# Designing a minibinder against a DUF4402 domain-containing protein from Gammaproteobacteria

Target sequence: MKNVSIKNIAKKIALVSATAGLSISMINSASAADESFNASMTLLAPITITETNALSFANTESGQLVDVVTAALDSTAAQFTSTGEPSSAVTGSVVETSIVMTTGSGDVTTKQITVDTWSFGGDMNGSGVATYDGSGDLSNLRVGATAHIEAEDIAGAYAGSATFRVTYN

Starting binder: SSNLTPAEKAANKKRMDALYAQAERLNVKEAVPGGKMKKYRKLIAAAPGGKEGEKNRKIKRKYKKQQNKILHQIPATLAQAKALQ

A model of the two together, with the target as the first chain:
Amino acid sequence: MKNVSIKNIAKKIALVSATAGLSISMINSASAADESFNASMTLLAPITITETNALSFANTESGQLVDVVTAALDSTAAQFTSTGEPSSAVTGSVVETSIVMTTGSGDVTTKQITVDTWSFGGDMNGSGVATYDGSGDLSNLRVGATAHIEAEDIAGAYAGSATFRVTYN
Amino acid sequence: SSNLTPAEKAANKKRMDALYAQAERLNVKEAVPGGKMKKYRKLIAAAPGGKEGEKNRKIKRKYKKQQNKILHQIPATLAQAKALQ
């Protein structure tokens, strides 16, 4: 009967050891290592664009097959101001590769003048690249183009529109 | 401010991006008749009179009409894209 009591004590010791082993295992598996990391982001100022001068072409007598050029630095070139992130580079562009100017009503080729060959100047280089000043301003973005006049184009006032775009580089 | 959900803003951006991509495809498409226009303008300048000049003016007018039909689509496409900004 004493051998049974010793076996019972050994069973209690083994049970305690097994319980202690599980507790040590749970403590070890709950161990963690932490390392901090940095996060960062730069939010750029939103771009605004305002037209300050419309593009126009020199008055031209009808009945000619001729190209009329407004250079980007001409006083009649389009002009825009823009605001954005100080000292940041942007690229200006015209979304349309070509546009049509029209006079009167109707879809008639003799009342239509094609404009293309956009050029850039002022605050922009020839590729349209500019940089906002330290206040986030550009005051002299200039756009020129070529109007293609045809001999059959009727006399009249021609008008159209184009889309100037500015994007951060 | 916006009453749009994040899902609605994402759908609008996706549609806006698709409309700008359409406008770019129209830019590429008009370049073909536009190049033909420039070619025939040059031929007319070199030989403006007679049957040759009249033939070249008819061909140029055909390509001018094709180019302008495409160009007239671009303002509406861009207006739709801008309305989603």

Every structure and binding outcome here comes from prediction, and nothing was measured.

## Round 1: K64N

Against the starting design, the first reference, K64N was predicted to diminish binding sharply. On the binder's second helix, K64 had formed a salt bridge with target D153, hydrogen-bonded to the backbone of T109 and Q112, and lain against those residues and E150. The variant could not be placed reliably on the target. Asparagine probably lacked the reach and charge this acidic site calls for.

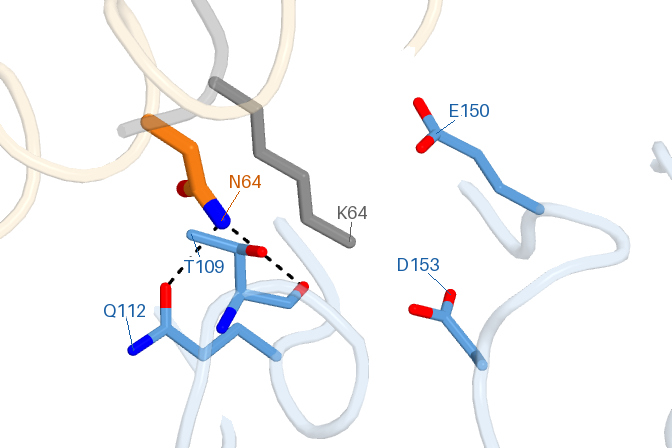
K64N beside target T109, Q112, E150 and D153, with the old side chain gray, the new one orange and target residues blue. The close-ups each come from a single predicted structure, whose polar contacts are dashed; the text goes by what most predictions agree on, which may be fewer bonds.

## Round 2: K38G, K65Y and L71N

Together, K38G, K65Y and L71N underperformed in silico. Glycine gave up the salt bridge from binder K38 to target D116, while tyrosine rested on T109 as lysine had. Binder L71 had covered target S98, I99 and V100; asparagine hydrogen-bonded to S98 and packed only against I99. Reduced nonpolar coverage may have contributed, but no single change could be blamed.

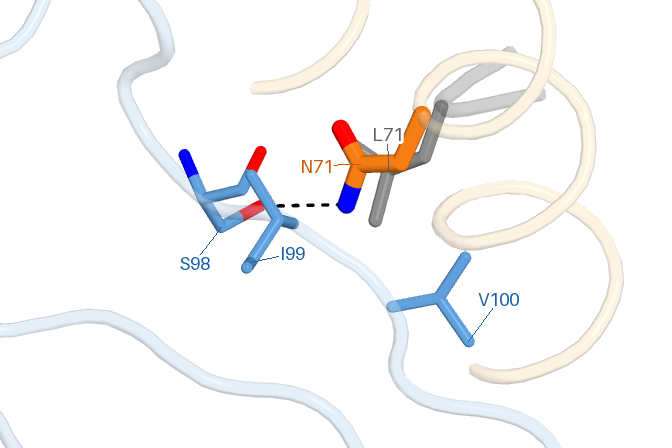
L71N with target S98, I99 and V100.

## Round 3: R41N and L71F

With R41N and L71F, predicted affinity was far lower, and no dependable pose emerged. From the first helix, binder R41 had formed salt bridges with target D67 and E150, hydrogen-bonded to the I149 backbone and leaned on L65 and H148. Asparagine could hardly span that network, and phenylalanine may have been too bulky for the leucine's site. Either could have been responsible.

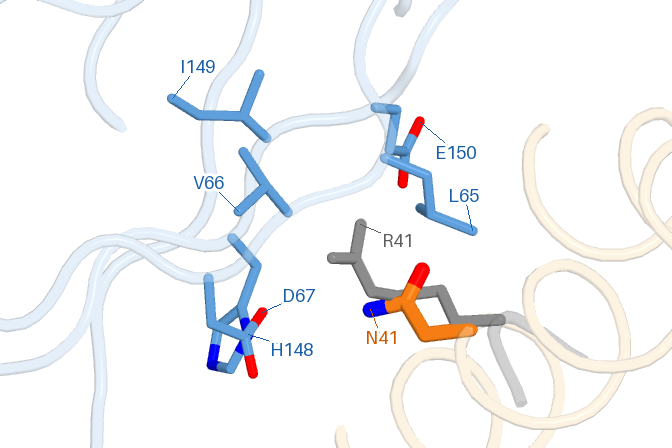
R41N among target L65, V66, D67, H148, I149 and E150.

## Round 4: Y20E, N27L and I44T

The combination of Y20E, N27L and I44T was computed to be strongly unfavorable, leaving the binder's placement uncertain. Binder N27 had hydrogen-bonded to the backbone of target V95 and T97, which a leucine side chain cannot do. Binder I44 had packed against target L65, and Y20 had grazed R165. Losing the backbone bonds was a plausible cause, though untested on its own.

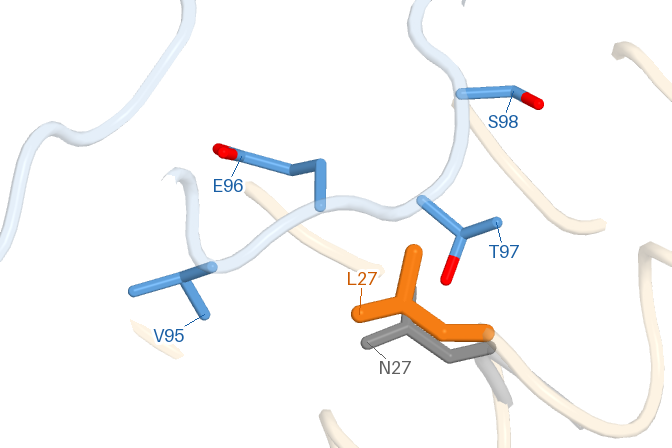
N27L, laid onto the earlier design's pose, near target V95, E96, T97 and S98.

## Round 5: E30L

E30L underperformed badly in silico, with no trustworthy pose. Binder E30 had hydrogen-bonded to target S98. A nonpolar side chain may have suited this polar spot poorly, although that contact hardly explained so large an effect.

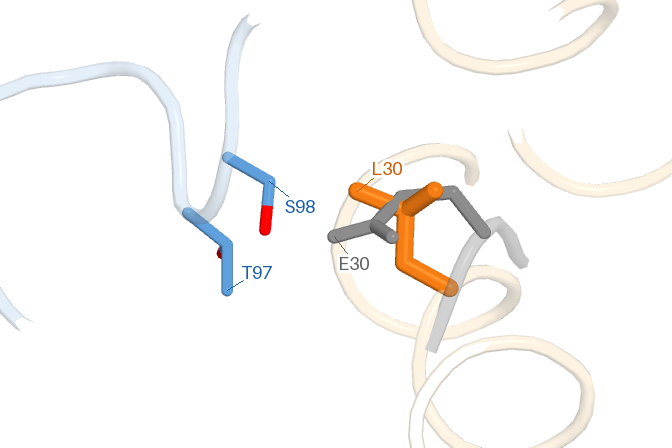
E30L next to target T97 and S98.

## Round 6: R61K

R61K left predicted affinity about the same, and the reference stayed. Binder R61 had only brushed target T109 and E152, and lysine brushed T109. Exchanging positive side chains at the rim of the interface apparently mattered little.

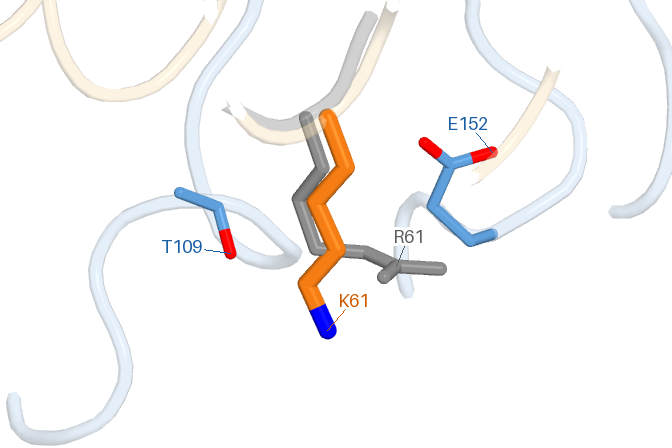
R61K near target T109 and E152.

## Round 7: E30Q, K65G and Q67E

E30Q, K65G and Q67E were jointly predicted to diminish binding. Glutamine at binder position 30 lost the hydrogen bond to target S98, and glycine at 65 lost most of the contact with T109. Glutamate at 67 skimmed target S98 and T114 as before, but added negative charge near an acidic surface. A new salt bridge from binder R61 to target E152 evidently did not compensate.

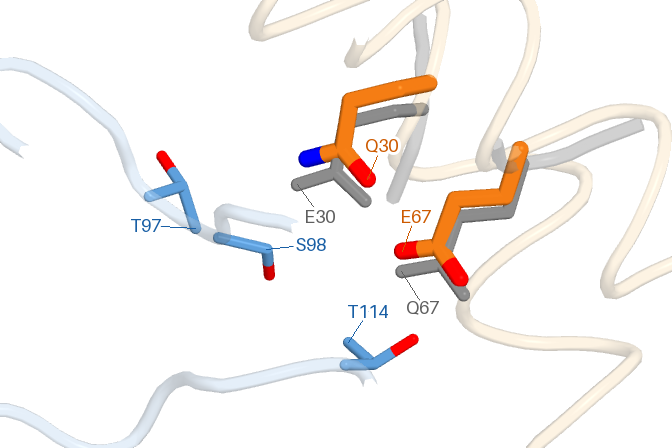
E30Q and Q67E with target T97, S98 and T114.

## Round 8: R61H

R61H was computed to be roughly neutral and was not kept. Histidine packed against target T109 and hydrogen-bonded to it, where arginine had made only glancing contact. An added contact therefore did not guarantee a predicted gain.

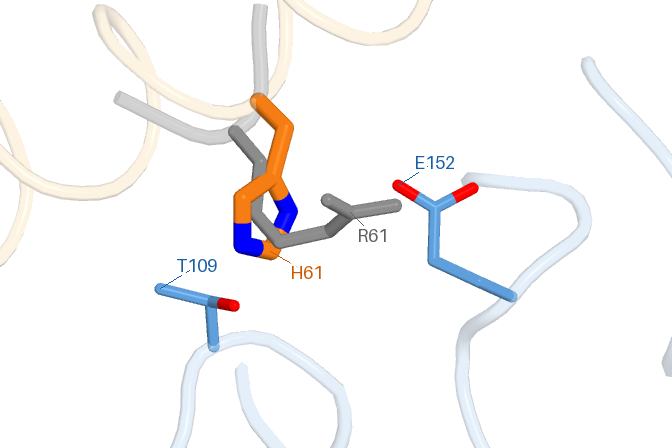
R61H near target T109 and E152.

## Round 9: L78T

L78T was predicted to boost binding and became the reference. Binder L78 had lain against target V95 and E96. Threonine kept the E96 contact and added a hydrogen bond, its hydroxyl plausibly suiting the glutamate better.

Elsewhere, binder Y20 settled on target V95, R41 bonded to the V66 backbone, and Q67 bonded to T114. The links from binder E30 to target S98 and from K38 to D116 disappeared, suggesting that neither was essential.

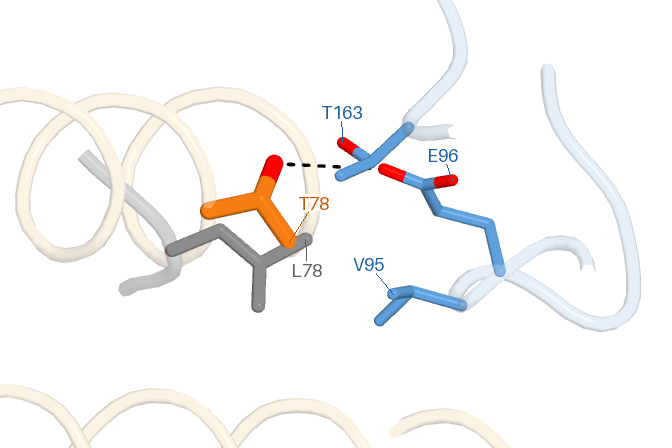
L78T with target V95, E96 and T163.

## Round 10: Q67H

Predicted affinity was lower with Q67H than with the new reference. Binder Q67 had hydrogen-bonded to target T114, whereas histidine only grazed T114 and S98. The rigid ring perhaps could not reproduce the amide's geometry. Binder R41 also lost its hold on target L65 and V66, although other contacts formed.

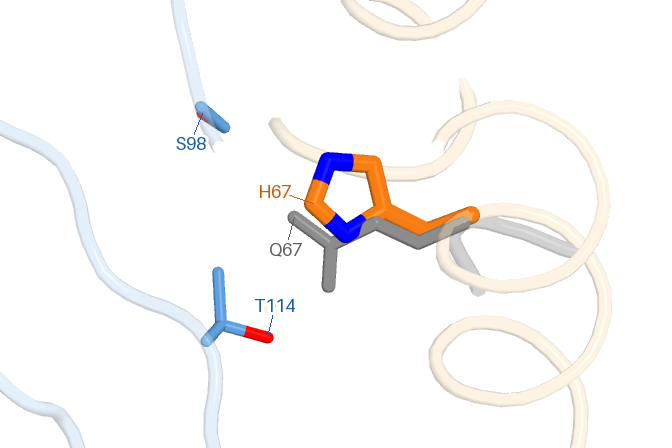
Q67H beside target S98 and T114.

## Round 11: A23V

A23V outperformed the reference in silico and was carried forward. Alanine on the binder's first helix had scarcely reached target V95, while valine packed against it. The added nonpolar contact probably helped, even though binder T78 lost its hydrogen bond to target E96.

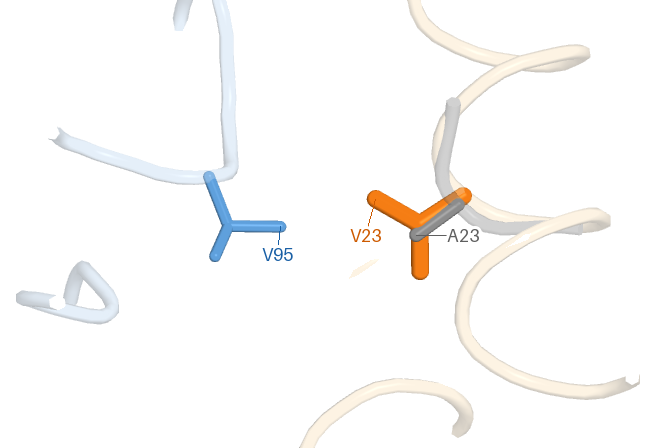
A23V facing target V95.

## Round 12: P75Q and K82L

The pair P75Q and K82L was computed to be favorable, and both joined the reference. Neither binder position had held a lasting target contact. Leucine now rested on target T163, glutamine lightly touched V100 and S161, and binder T78 regained its bond to E96. Removing proline may also have steadied the second helix, but the contributions could not be separated.

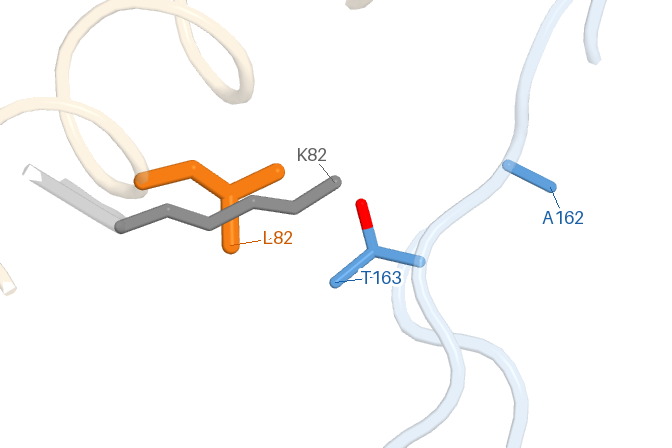
K82L near target A162 and T163.

## Round 13: R41E, N68E and L71N

R41E, N68E and L71N were predicted to diminish binding severely, and the model found no convincing pose. Glutamate at binder position 41 reversed the charge facing target D67 and E150, making repulsion likely. The other changes replaced binder N68, which had hydrogen-bonded to target Q112, and the leucine covering I99 and V100. Any of them could have contributed.

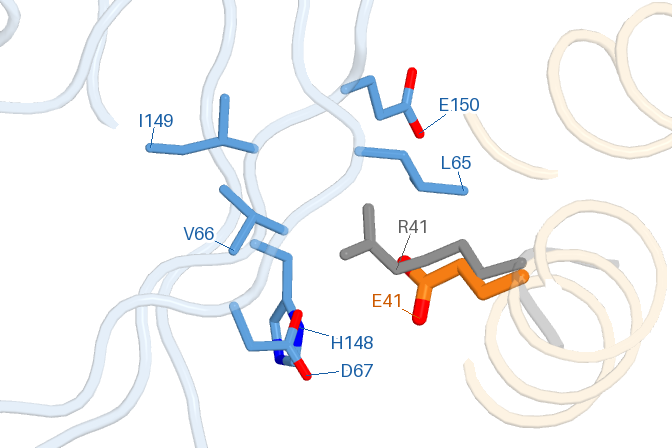
R41E among target L65, V66, D67, H148, I149 and E150.

## Round 14: L71K

With L71K, predicted affinity was much lower. Lysine still packed against target S98, I99 and V100 and even hydrogen-bonded to T114, while binder R41 lost contacts with target V66 and H148. The local contacts did not explain the drop, but burying a charge against nonpolar residues may have been costly.

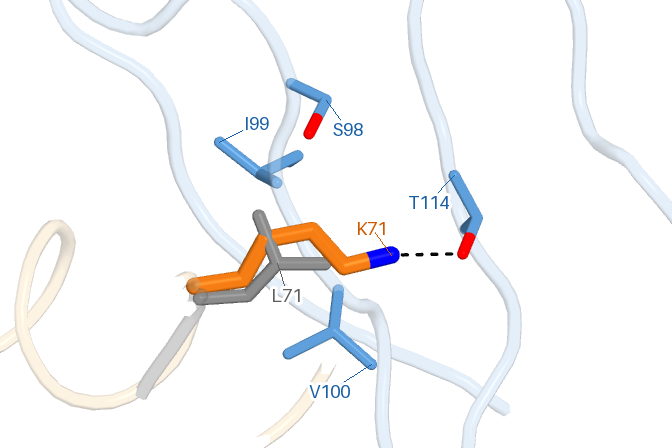
L71K with target S98, I99, V100 and T114.

## Round 15: M37L and L71K

M37L with L71K underperformed the reference by a wide margin in silico. Methionine and leucine at binder position 37 both only skirted target E150, and K71 repeated its contacts from round 14. Since L71K alone had caused a large predicted loss, it was the likely cause here.

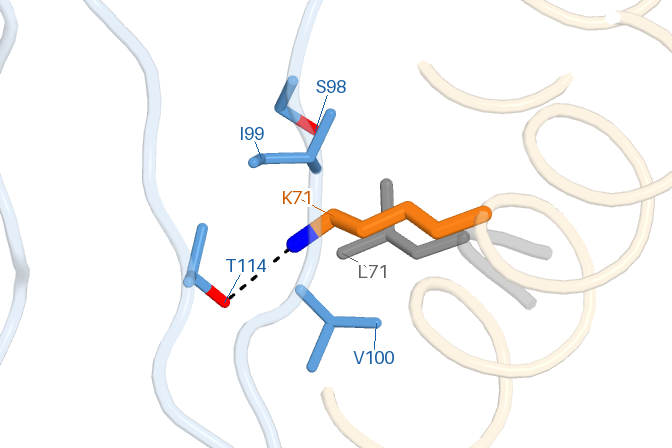
L71K, in the variant also carrying M37L, with target S98, I99, V100 and T114.

## Round 16: E30G, K60L and L71A

E30G, K60L and L71A were computed to be unfavorable as a set. Binder K60 had formed salt bridges with target E150 and E152; leucine kept only the packing on E150. Alanine at 71 still met target I99 and V100 but no longer S98, and glycine at 30 gave up a faint S98 contact. Lost charge pairing and a smaller nonpolar side chain were both plausible causes.

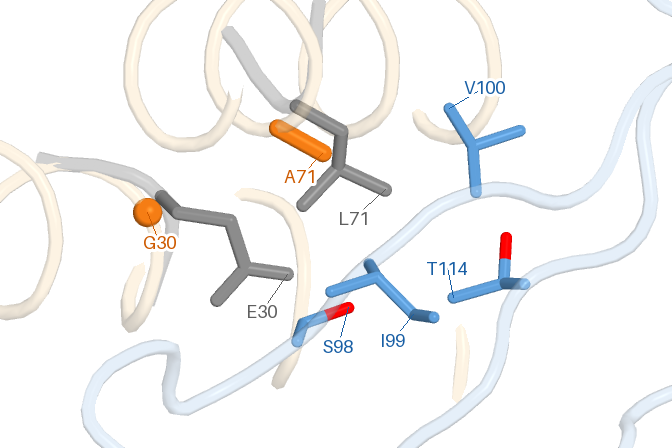
L71A and E30G with target S98, I99, V100 and T114.

## Round 17: A45K, H72L and I74T

Predicted affinity was higher with A45K, H72L and I74T, and all were kept. Lysine at binder position 45 packed against target L65, which alanine had hardly reached. Leucine at 72 traded histidine's hydrogen bond to target Q112 for packing on V100, and threonine at 74 kept isoleucine's contact with E96. Better coverage of L65 and V100 may explain the gain, though no change was tested alone.

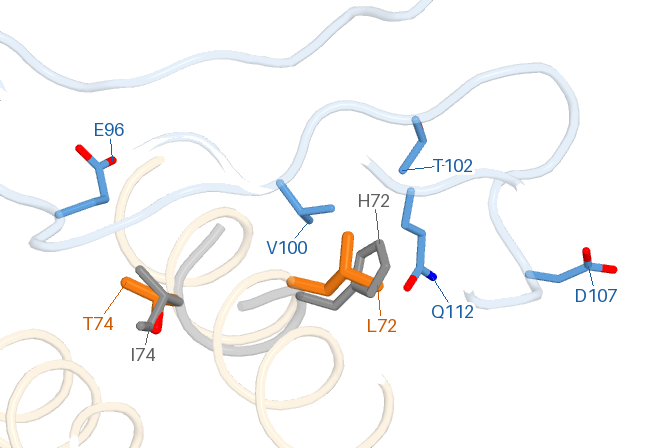
H72L and I74T with target E96, V100, T102, D107 and Q112.

## The resulting design

The best design came from round 17 and carried A23V, A45K, H72L, I74T, P75Q, L78T and K82L. It far outperformed the starting binder in silico, with a confidently modelled interface.

Final binder: SSNLTPAEKAANKKRMDALYAQVERLNVKEAVPGGKMKKYRKLIKAAPGGKEGEKNRKIKRKYKKQQNKILLQTQATTAQALALQ

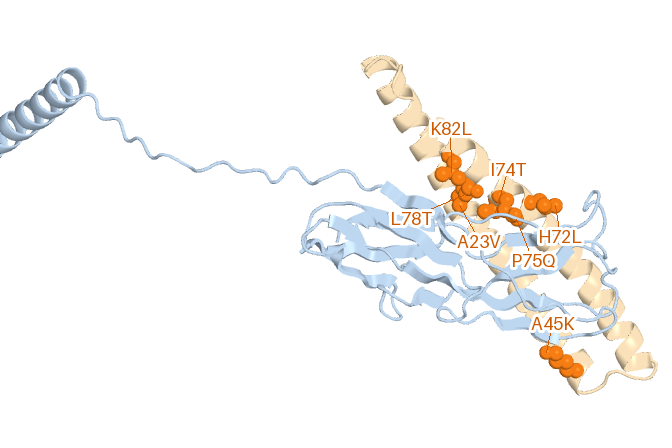
The whole final complex, with the target pale blue, the binder pale orange and side chains that differ from the start as orange spheres.

## What this target wants from a binder

The predictions favor long, positive side chains facing the target's acidic residues: binder R41 at D67 and E150, K60 at E150 and E152, and K64 at D153. The evidence was most direct for K64, since the other two were changed only in combinations.

They favor nonpolar packing nearby, with binder L71 and L72 on the target's I99 and V100 patch, I44 and the stem of K45 on L65, and L82 on T163. Valine at binder position 23, near target V95, also helped in the models. Polar spots appear to want hydrogen-bonding partners: binder N27 for the V95 and T97 backbone, T78 for E96, Q67 and N68 around Q112 and T114, and Q75 for the V100 and S161 backbone.

The predictions argue against shortening or reversing the positive anchors, and against lysine at binder position 71, leucine at 30 and histidine at 67. Every variant that replaced L71 fared worse, whereas position 61 tolerated both substitutions tried.